# A minibinder for a DUF2846 domain-containing protein

A glutamate projects from a strand of the target, a DUF2846 domain-containing protein from Cytophagales, placing a negative charge in a site rich in aromatic and aliphatic side chains. This study followed a 64-residue minibinder against that site. All structures were computed, and each outcome was a forecast of how binding would shift, with nothing measured.

Target sequence: MKNKPIRKLFLIVIIFSLFSCERRKSLYIYISNESYDQKEVPINVFIDDSLYIEDTIHFSIVSNNFDSYVFKIDNGDHEVKVVTDNLIEIKEIDFPKENYLTILYRYKLLGQEGREFYKNLYGKDHGYDTVLNPKQILIGIEENQDHVMY

Starting binder sequence: MIKGFMFKLPDDIYNLRVEYKGKHFKATLKKKGEKYEILDLLPEEDTAEQYKLAYEVLKELGLV

Structure prediction before any mutation:
Amino acid sequence: MKNKPIRKLFLIVIIFSLFSCERRKSLYIYISNESYDQKEVPINVFIDDSLYIEDTIHFSIVSNNFDSYVFKIDNGDHEVKVVTDNLIEIKEIDFPKENYLTILYRYKLLGQEGREFYKNLYGKDHGYDTVLNPKQILIGIEENQDHVMY
Amino acid sequence: MIKGFMFKLPDDIYNLRVEYKGKHFKATLKKKGEKYEILDLLPEEDTAEQYKLAYEVLKELGLV
């Protein structure tokens, strides 16, 4: 009896084992609540309709206050959907080329001094608005980053 | 000393985060050639002093 099929299967198993040890690039997602007027925001992040992040993000004024997340995903195009209360923002990425996402939540009302500042900067027609930033989600995409420096 | 960083958002919009003299400022800027237009400037407190300080930092950095 020939043992060639058994040897071929064994070699195939070895090749799969070696291939499975190959290091893959990661998707980095960084989230910041920049909402001065909403100190906590529930945020869900979906990738290709699967939930990857479900968290409440706290506001901080400190410059390095991002919440960070790291995932392994397949190479290729992905749809990233960010959901807060009643807001949705969608972005497509080409992974692993685009492997770094920054997600910002913003909501800011203007006080008296803020309104005066913008009035002086841009003229009197700018000094009456009490909403600087409506509630909004902004998504930044960067290429080929393996970590965030602050 | 001014410390901070800036990162890009869509449509030539940039998020700037700065610490200066113990105060933290955030700004959203839109690039207009070699200078930036201030879309928002977000000091820690709603005071004339902090808005002026934040604006002077942007000038010192050459952004406005």
């Amino acid at each position: 009896m020939k043992n060639k099929p058994i040897r071929k299967l064994f070699l195939i198993v070895i090749i799969f084992s070696l291939f499975s040890c190959e290091r893959r690039k990661s998707l980095y997602i960084y989230i910041s609540n920049e909402s001065y007027d909403q100190k906590e925001v529930p945020i869900n992040v979906f990738i290709d309709d699967s939930l990857y992040i479900e968290d409440t993000i706290h506001f901080s004024i400190v410059s390095n206050n991002f919440d960070s997340y790291v995932f392994k995903i397949d190479n290729g195009d992905h749809e990233v959907k960010v959901v807060t209360d009643n807001l949705i923002e969608i972005k497509e990425i080409d992974f692993p080329k685009e492997n770094y996402l920054t997600i910002l939540y913003r909501y800011k009302l203007l006080g008296q001094e803020g309104r005066e500042f913008y009035k002086n900067l841009y003229g009197k027609d700018h000094g009456y608005d009490t909403v600087l930033n409506p509630k909004q989600i902004l998504i930044g995409i960067e290429e080929n980053q393996d970590h965030v420096m602050y | 000393m001014i410390k901070g960083f800036m990162f890009k958002l869509p449509d030539d919009i940039y998020n700037l985060r700065v610490e200066y003299k113990g105060k933290h400022f955030k700004a959203t800027l839109k690039k207009k050639g070699e200078k930036y237009e201030i879309l928002d400037l977000l000091p820690e407190e709603d005071t004339a002093e902090q808005y002026k300080l934040a604006y002077e930092v942007l000038k010192e950095l050459g952004l406005v």

The glutamate was the target's E34. The binder met it and the surrounding strands, loops and helical surface with four strands, a loop and a helix. Each candidate made one change to the incumbent, the best design so far, and was compared with it.

## K26E

The binder's K26, on strand 3, lay against the target's E34 and I61 and hydrogen-bonded to the backbone of S60. With glutamate there, the candidate came out behind in the prediction. No reliable pose emerged, so its contacts could not be read, but an acid placed beside E34 would probably be repelled.

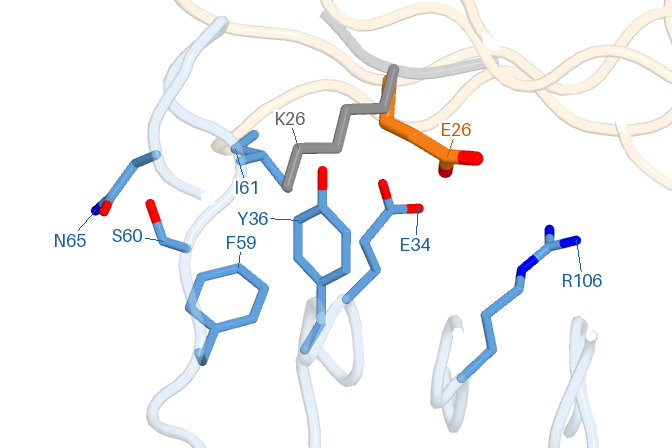
K26E near the target's E34, S60 and I61, with the old side chain gray, the new one orange and target residues blue. The close-ups each come from a single predicted structure, whose polar contacts are dashed; a bond that most other predictions lack is treated as absent in the text.

## P10Q

On binder strand 1, P10 only grazed the target's K91 and I139. Glutamine came out ahead in the prediction, and P10Q joined the incumbent. Q10 merely brushed K91, while the binder's L9 and T28 lost their packing on the target's L138 and R106, respectively. The contacts did not explain the gain, although replacing proline restores a backbone NH and may have suited the strand.

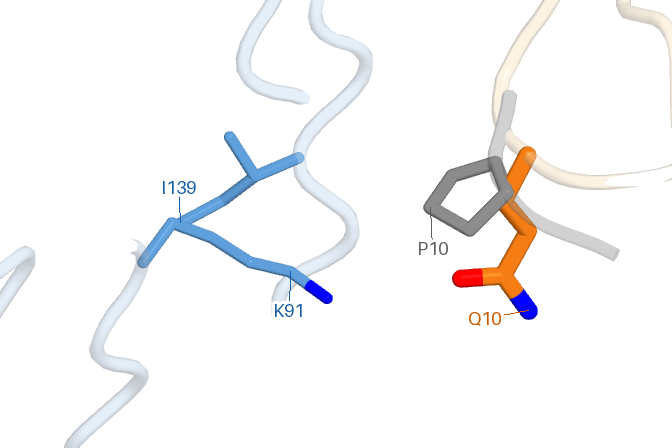
P10Q with the target's K91 and I139.

## L39I

The binder's L39, on strand 4, made glancing contact with the target's Y118. The prediction put the isoleucine candidate far behind. I39 held no lasting contact, and bonds shifted elsewhere, the binder's R17 trading a hydrogen bond to the target's N65 for one to that residue's backbone. These differences offered no clear cause for so large a loss.

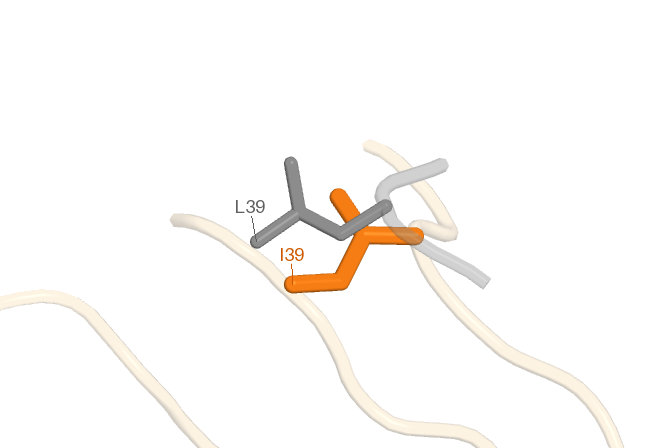
L39I, with no target residue near enough to be drawn.

## P43F

In the binder's loop, P43 formed a backbone hydrogen bond to the target's Y36. This candidate came out ahead in the prediction, making P10Q/P43F the incumbent. F43 only skimmed Y36, I61 and K108. Farther away, some contacts lapsed, but the binder's L9 and Q10 settled on the target's L138, and Q10 hydrogen-bonded to the backbone of I139. Removing proline may have let the binder seat differently.

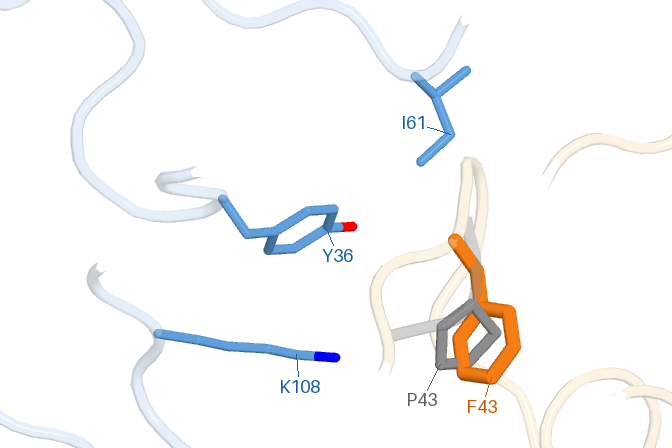
P43F with the target's Y36, I61 and K108.

## L39I in P10Q/P43F

The binder's L39 now lightly touched the target's R106, Y118, Y128 and N133. This time isoleucine came out level in the prediction and was not retained. I39 still brushed R106 and Y118. The earlier penalty therefore seemed to depend on the surrounding design, rather than on isoleucine alone.

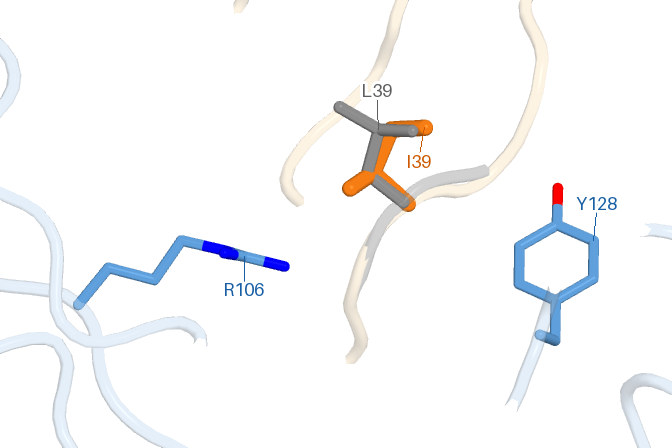
L39I with the target's R106 and Y128.

## E45P

E45, in the binder's loop, had only marginal contact with the target's Y36. Proline left the prediction essentially unchanged, and the incumbent stayed. P45 made no persistent contact, suggesting that the glutamate had contributed little and that this part of the loop could accept a constrained backbone.

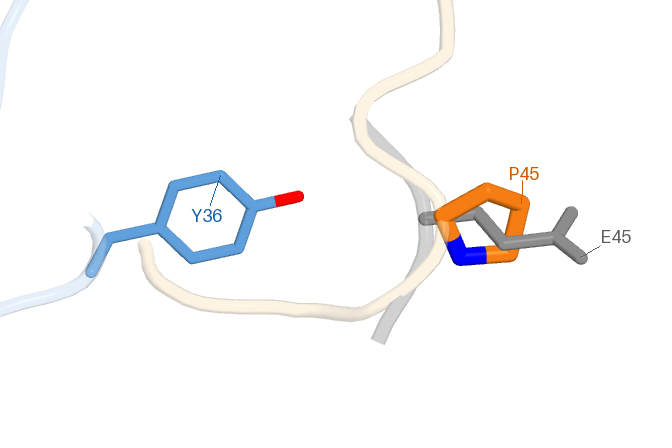
E45P with the target's Y36.

## Y51K

From the binder's helix, Y51 hydrogen-bonded to the target's K108 and rested on E113, G114 and F117. Lysine came out far behind in the prediction. K51 retained only the F117 contact, and the binder's I38 lost its packing on F117 and Y118. A flexible cation was probably a poor substitute for a broad ring against the target's helix, particularly near the positive K108.

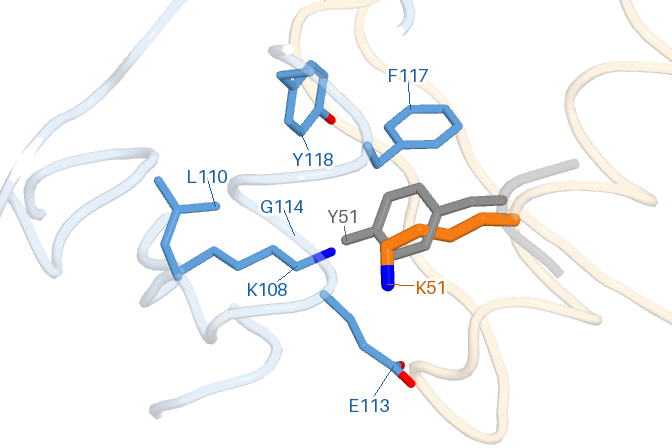
Y51K with the target's K108, E113, G114 and F117.

## E44K

The binder's loop residue E44 lay at the fringe of the target's Y36 and I61. Reversing its charge moved the candidate neither ahead nor behind in the prediction, so glutamate remained. K44 made the same faint contacts, and charge seemed to matter little there.

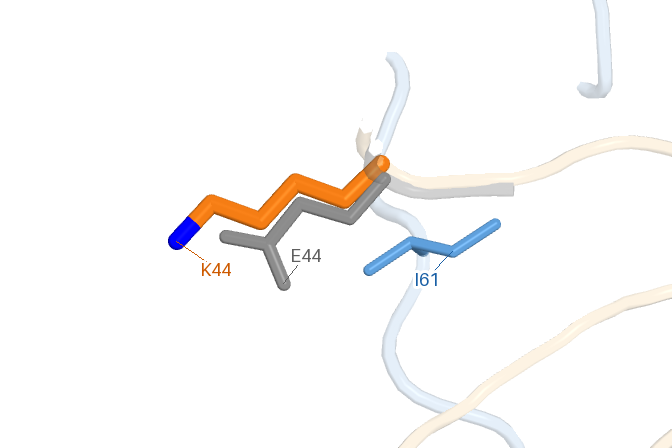
E44K with the target's I61.

## I38V

On binder strand 4, I38 nestled against the target's F117 and Y118 and made a backbone hydrogen bond to Y122. In the prediction, valine came out behind. V38 kept the hydrogen bond and the Y118 contact but no longer packed on F117. One carbon shorter, it probably fitted this aromatic surface less fully.

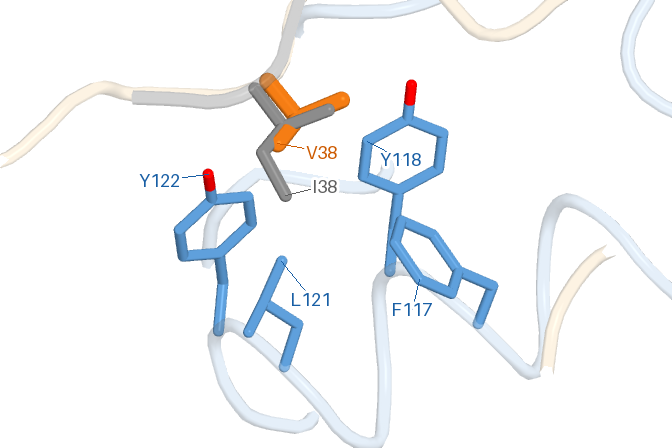
I38V with the target's F117, Y118, L121 and Y122.

## R17L

R17, on binder strand 2, formed a salt bridge with the target's E34, hydrogen-bonded to S32 and the backbones of S63 and N65, and lay against S63 and F66. Leucine fell far behind in the prediction. Only packing on S63 survived at this position, and the binder's F7 and Q10 also lost contacts. The likely cause was the missing guanidinium group, which can pair with an acid while donating hydrogen bonds in several directions.

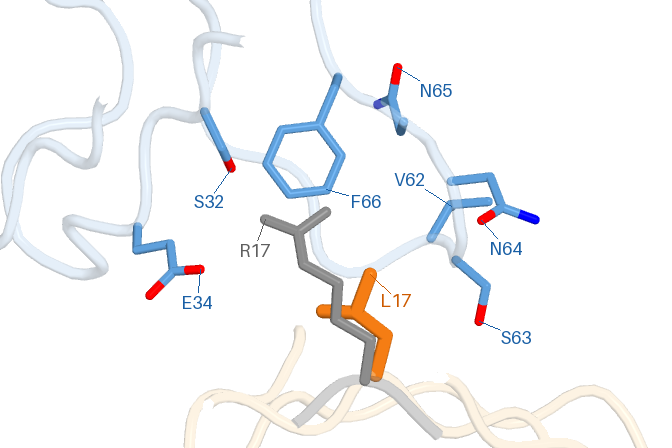
R17L with the target's S32, E34, S63, N65 and F66.

## F43M

The binder's F43 sat loosely beside the target's Y36, I61 and K108. Methionine drew level in the prediction without displacing the incumbent. M43 grazed the same residues, so an aromatic ring appeared unnecessary. This fitted the idea that the earlier gain came from removing proline.

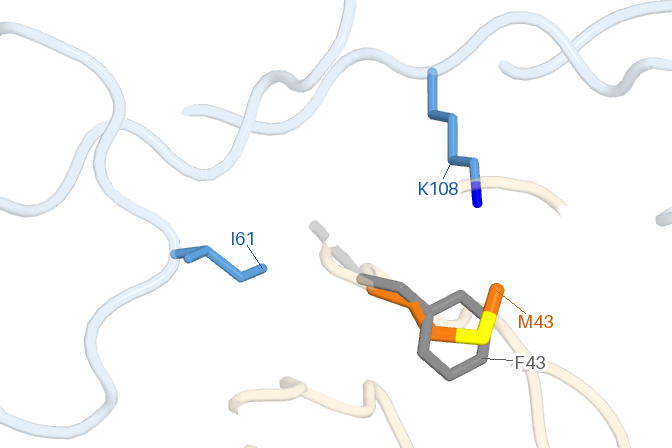
F43M with the target's I61 and K108.

## L39P

The binder's L39 still bordered the target's R106, Y118, Y128 and N133. With proline, the candidate came out behind in the prediction. P39 brushed Y118, Y128 and L132, while the binder's F7 lost the target's L104, and Q10 and I13 lost L138. Proline may have distorted strand 4 and shifted the binder, though the isoleucine results suggested that context also mattered here.

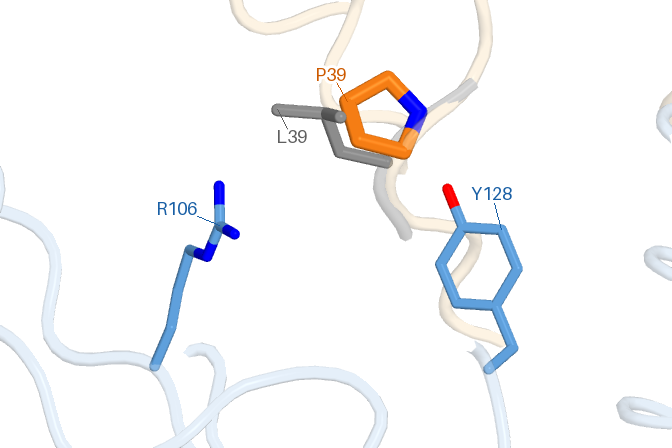
L39P with the target's R106 and Y128.

## E37K

E37, on binder strand 4, leaned on the target's Y122 and Y128 and hydrogen-bonded to Y128. The prediction scarcely distinguished lysine from the incumbent, which was kept. K37 lost the hydrogen bond but lay against both rings. Packing by the side chain's hydrocarbon portion may have counted for more than its charge.

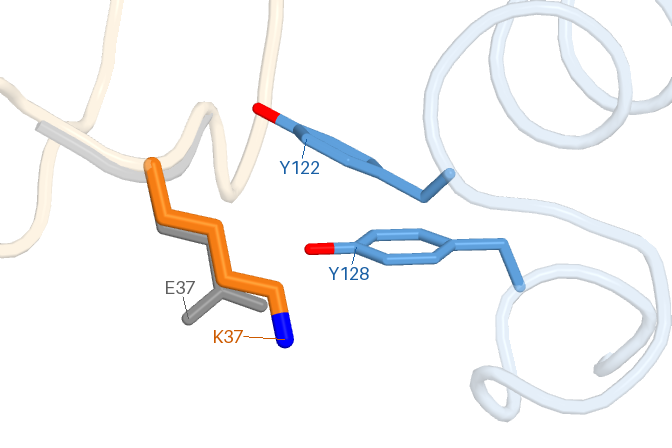
E37K with the target's Y122 and Y128.

## L9H

The binder's L9, on strand 1, packed against the target's L104 and L138. Histidine came out behind in the prediction. H9 kept those contacts, reached I139 and G140, and hydrogen-bonded to the backbones of L138 and I139. However, the binder's Q10 lost its hold on L138 and I139, and F7 left L104. The polar ring probably suited this hydrophobic patch less well, gaining contacts at its neighbours' expense.

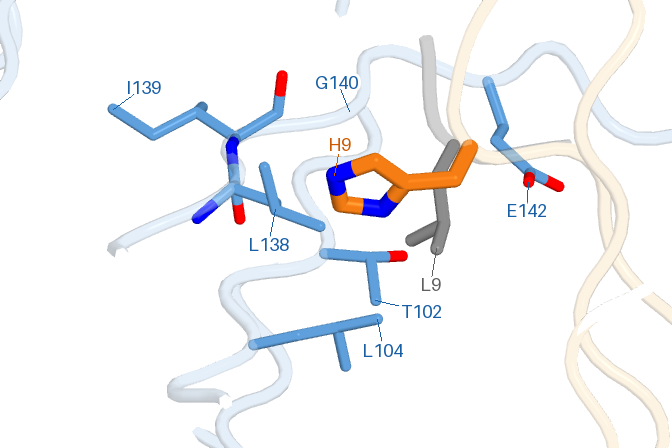
L9H with the target's L104, L138, I139 and G140.

## I13K

On binder strand 2, I13 rested on the target's L138. The lysine candidate came out even in the prediction and was set aside. K13 preserved that packing but approached the like-charged R106, while the binder's Q10 gained a hydrogen bond between its backbone and that of the target's I139. Any repulsion was apparently mild or offset.

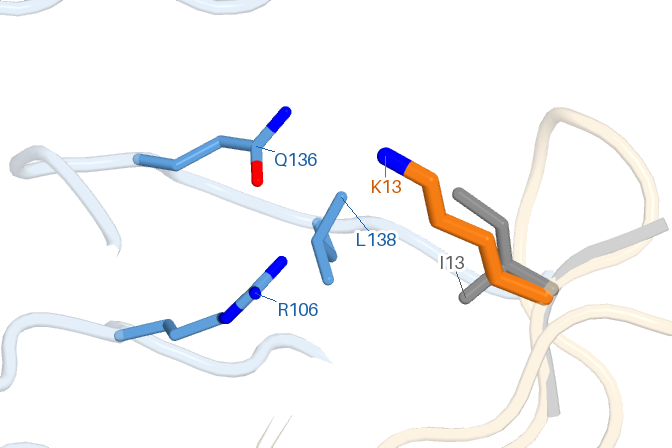
I13K with the target's R106 and L138.

## A48M

A48, on the binder's helix, just reached the target's E113. Methionine produced no appreciable change in the prediction, and alanine stayed. M48 packed on E113, E116 and F117 and made a backbone hydrogen bond to E113, but the binder's I38 lost F117 and Y51 lost E113. The larger side chain may simply have redistributed the packing.

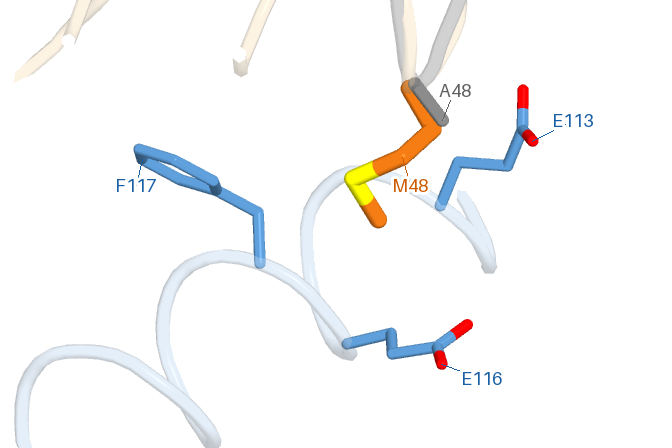
A48M with the target's E113, E116 and F117.

## I38F

The binder's I38 still contacted the target's F117 and Y118, with its backbone bonded to Y122. The phenylalanine candidate came out behind in the prediction. F38 kept that bond and packed on Y118 and L121, but lost F117. Since valine had lost the same contact, isoleucine's size and shape seemed to match this surface better than either a smaller or a larger side chain.

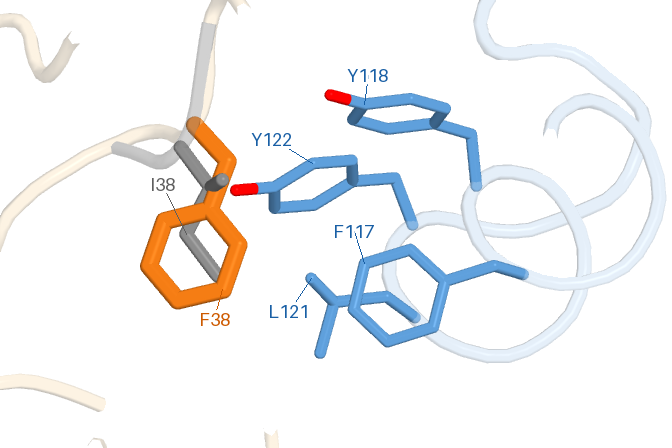
I38F with the target's F117, Y118, L121 and Y122.

## H24Y

H24, on binder strand 3, covered the target's I61 and V62 and hydrogen-bonded to the backbone of S63. Tyrosine finished level in the prediction and was not adopted. Y24 preserved the packing without the hydrogen bond, suggesting that either ring could serve against this loop.

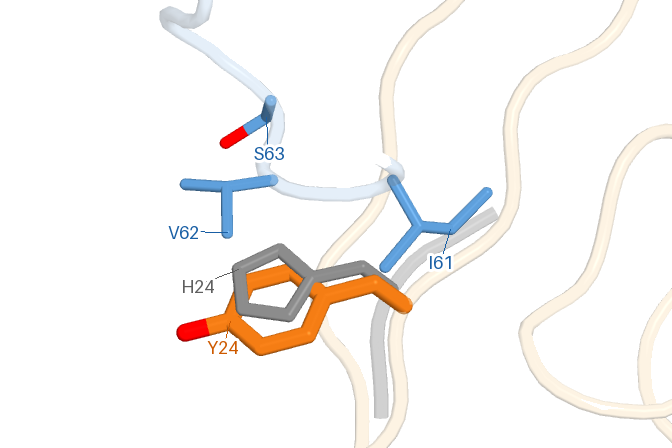
H24Y with the target's I61, V62 and S63.

## What the target wants from a binder

The best design was P10Q/P43F, which came out far ahead of the start in the prediction, with a confidently modelled interface.

Final binder sequence: MIKGFMFKLQDDIYNLRVEYKGKHFKATLKKKGEKYEILDLLFEEDTAEQYKLAYEVLKELGLV

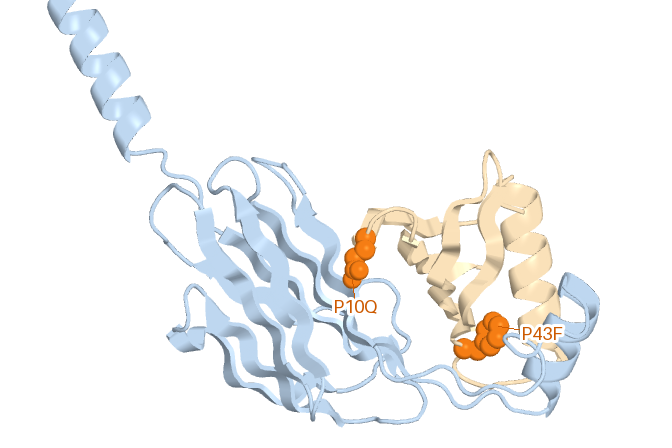
The whole final complex, with the target pale blue, the binder pale orange and the side chains that differ from the start as orange spheres.

Around the target's E34, the predictions favored positive hydrogen-bond donors: arginine at binder position 17 and lysine at 26, both of which formed salt bridges with it in the final model. Against the target's helix around F117, they favored tyrosine at binder position 51 and isoleucine at 38. On the target's L104 and L138, they preferred leucine at binder position 9. The binder's F7, D40 and Y55 also made contacts, but their importance went untested.

Glutamine at binder position 10 and phenylalanine or methionine at 43 were favored over proline. Positions 13, 24, 37, 44, 45 and 48 tolerated the changes tried, while position 39 was safest as leucine. The predictions argued against an acid at 26, losing the arginine at 17 or the ring at 51, resizing 38, or putting histidine at 9 or proline at 39. They gave no reward for extra contacts that came at the cost of existing packing.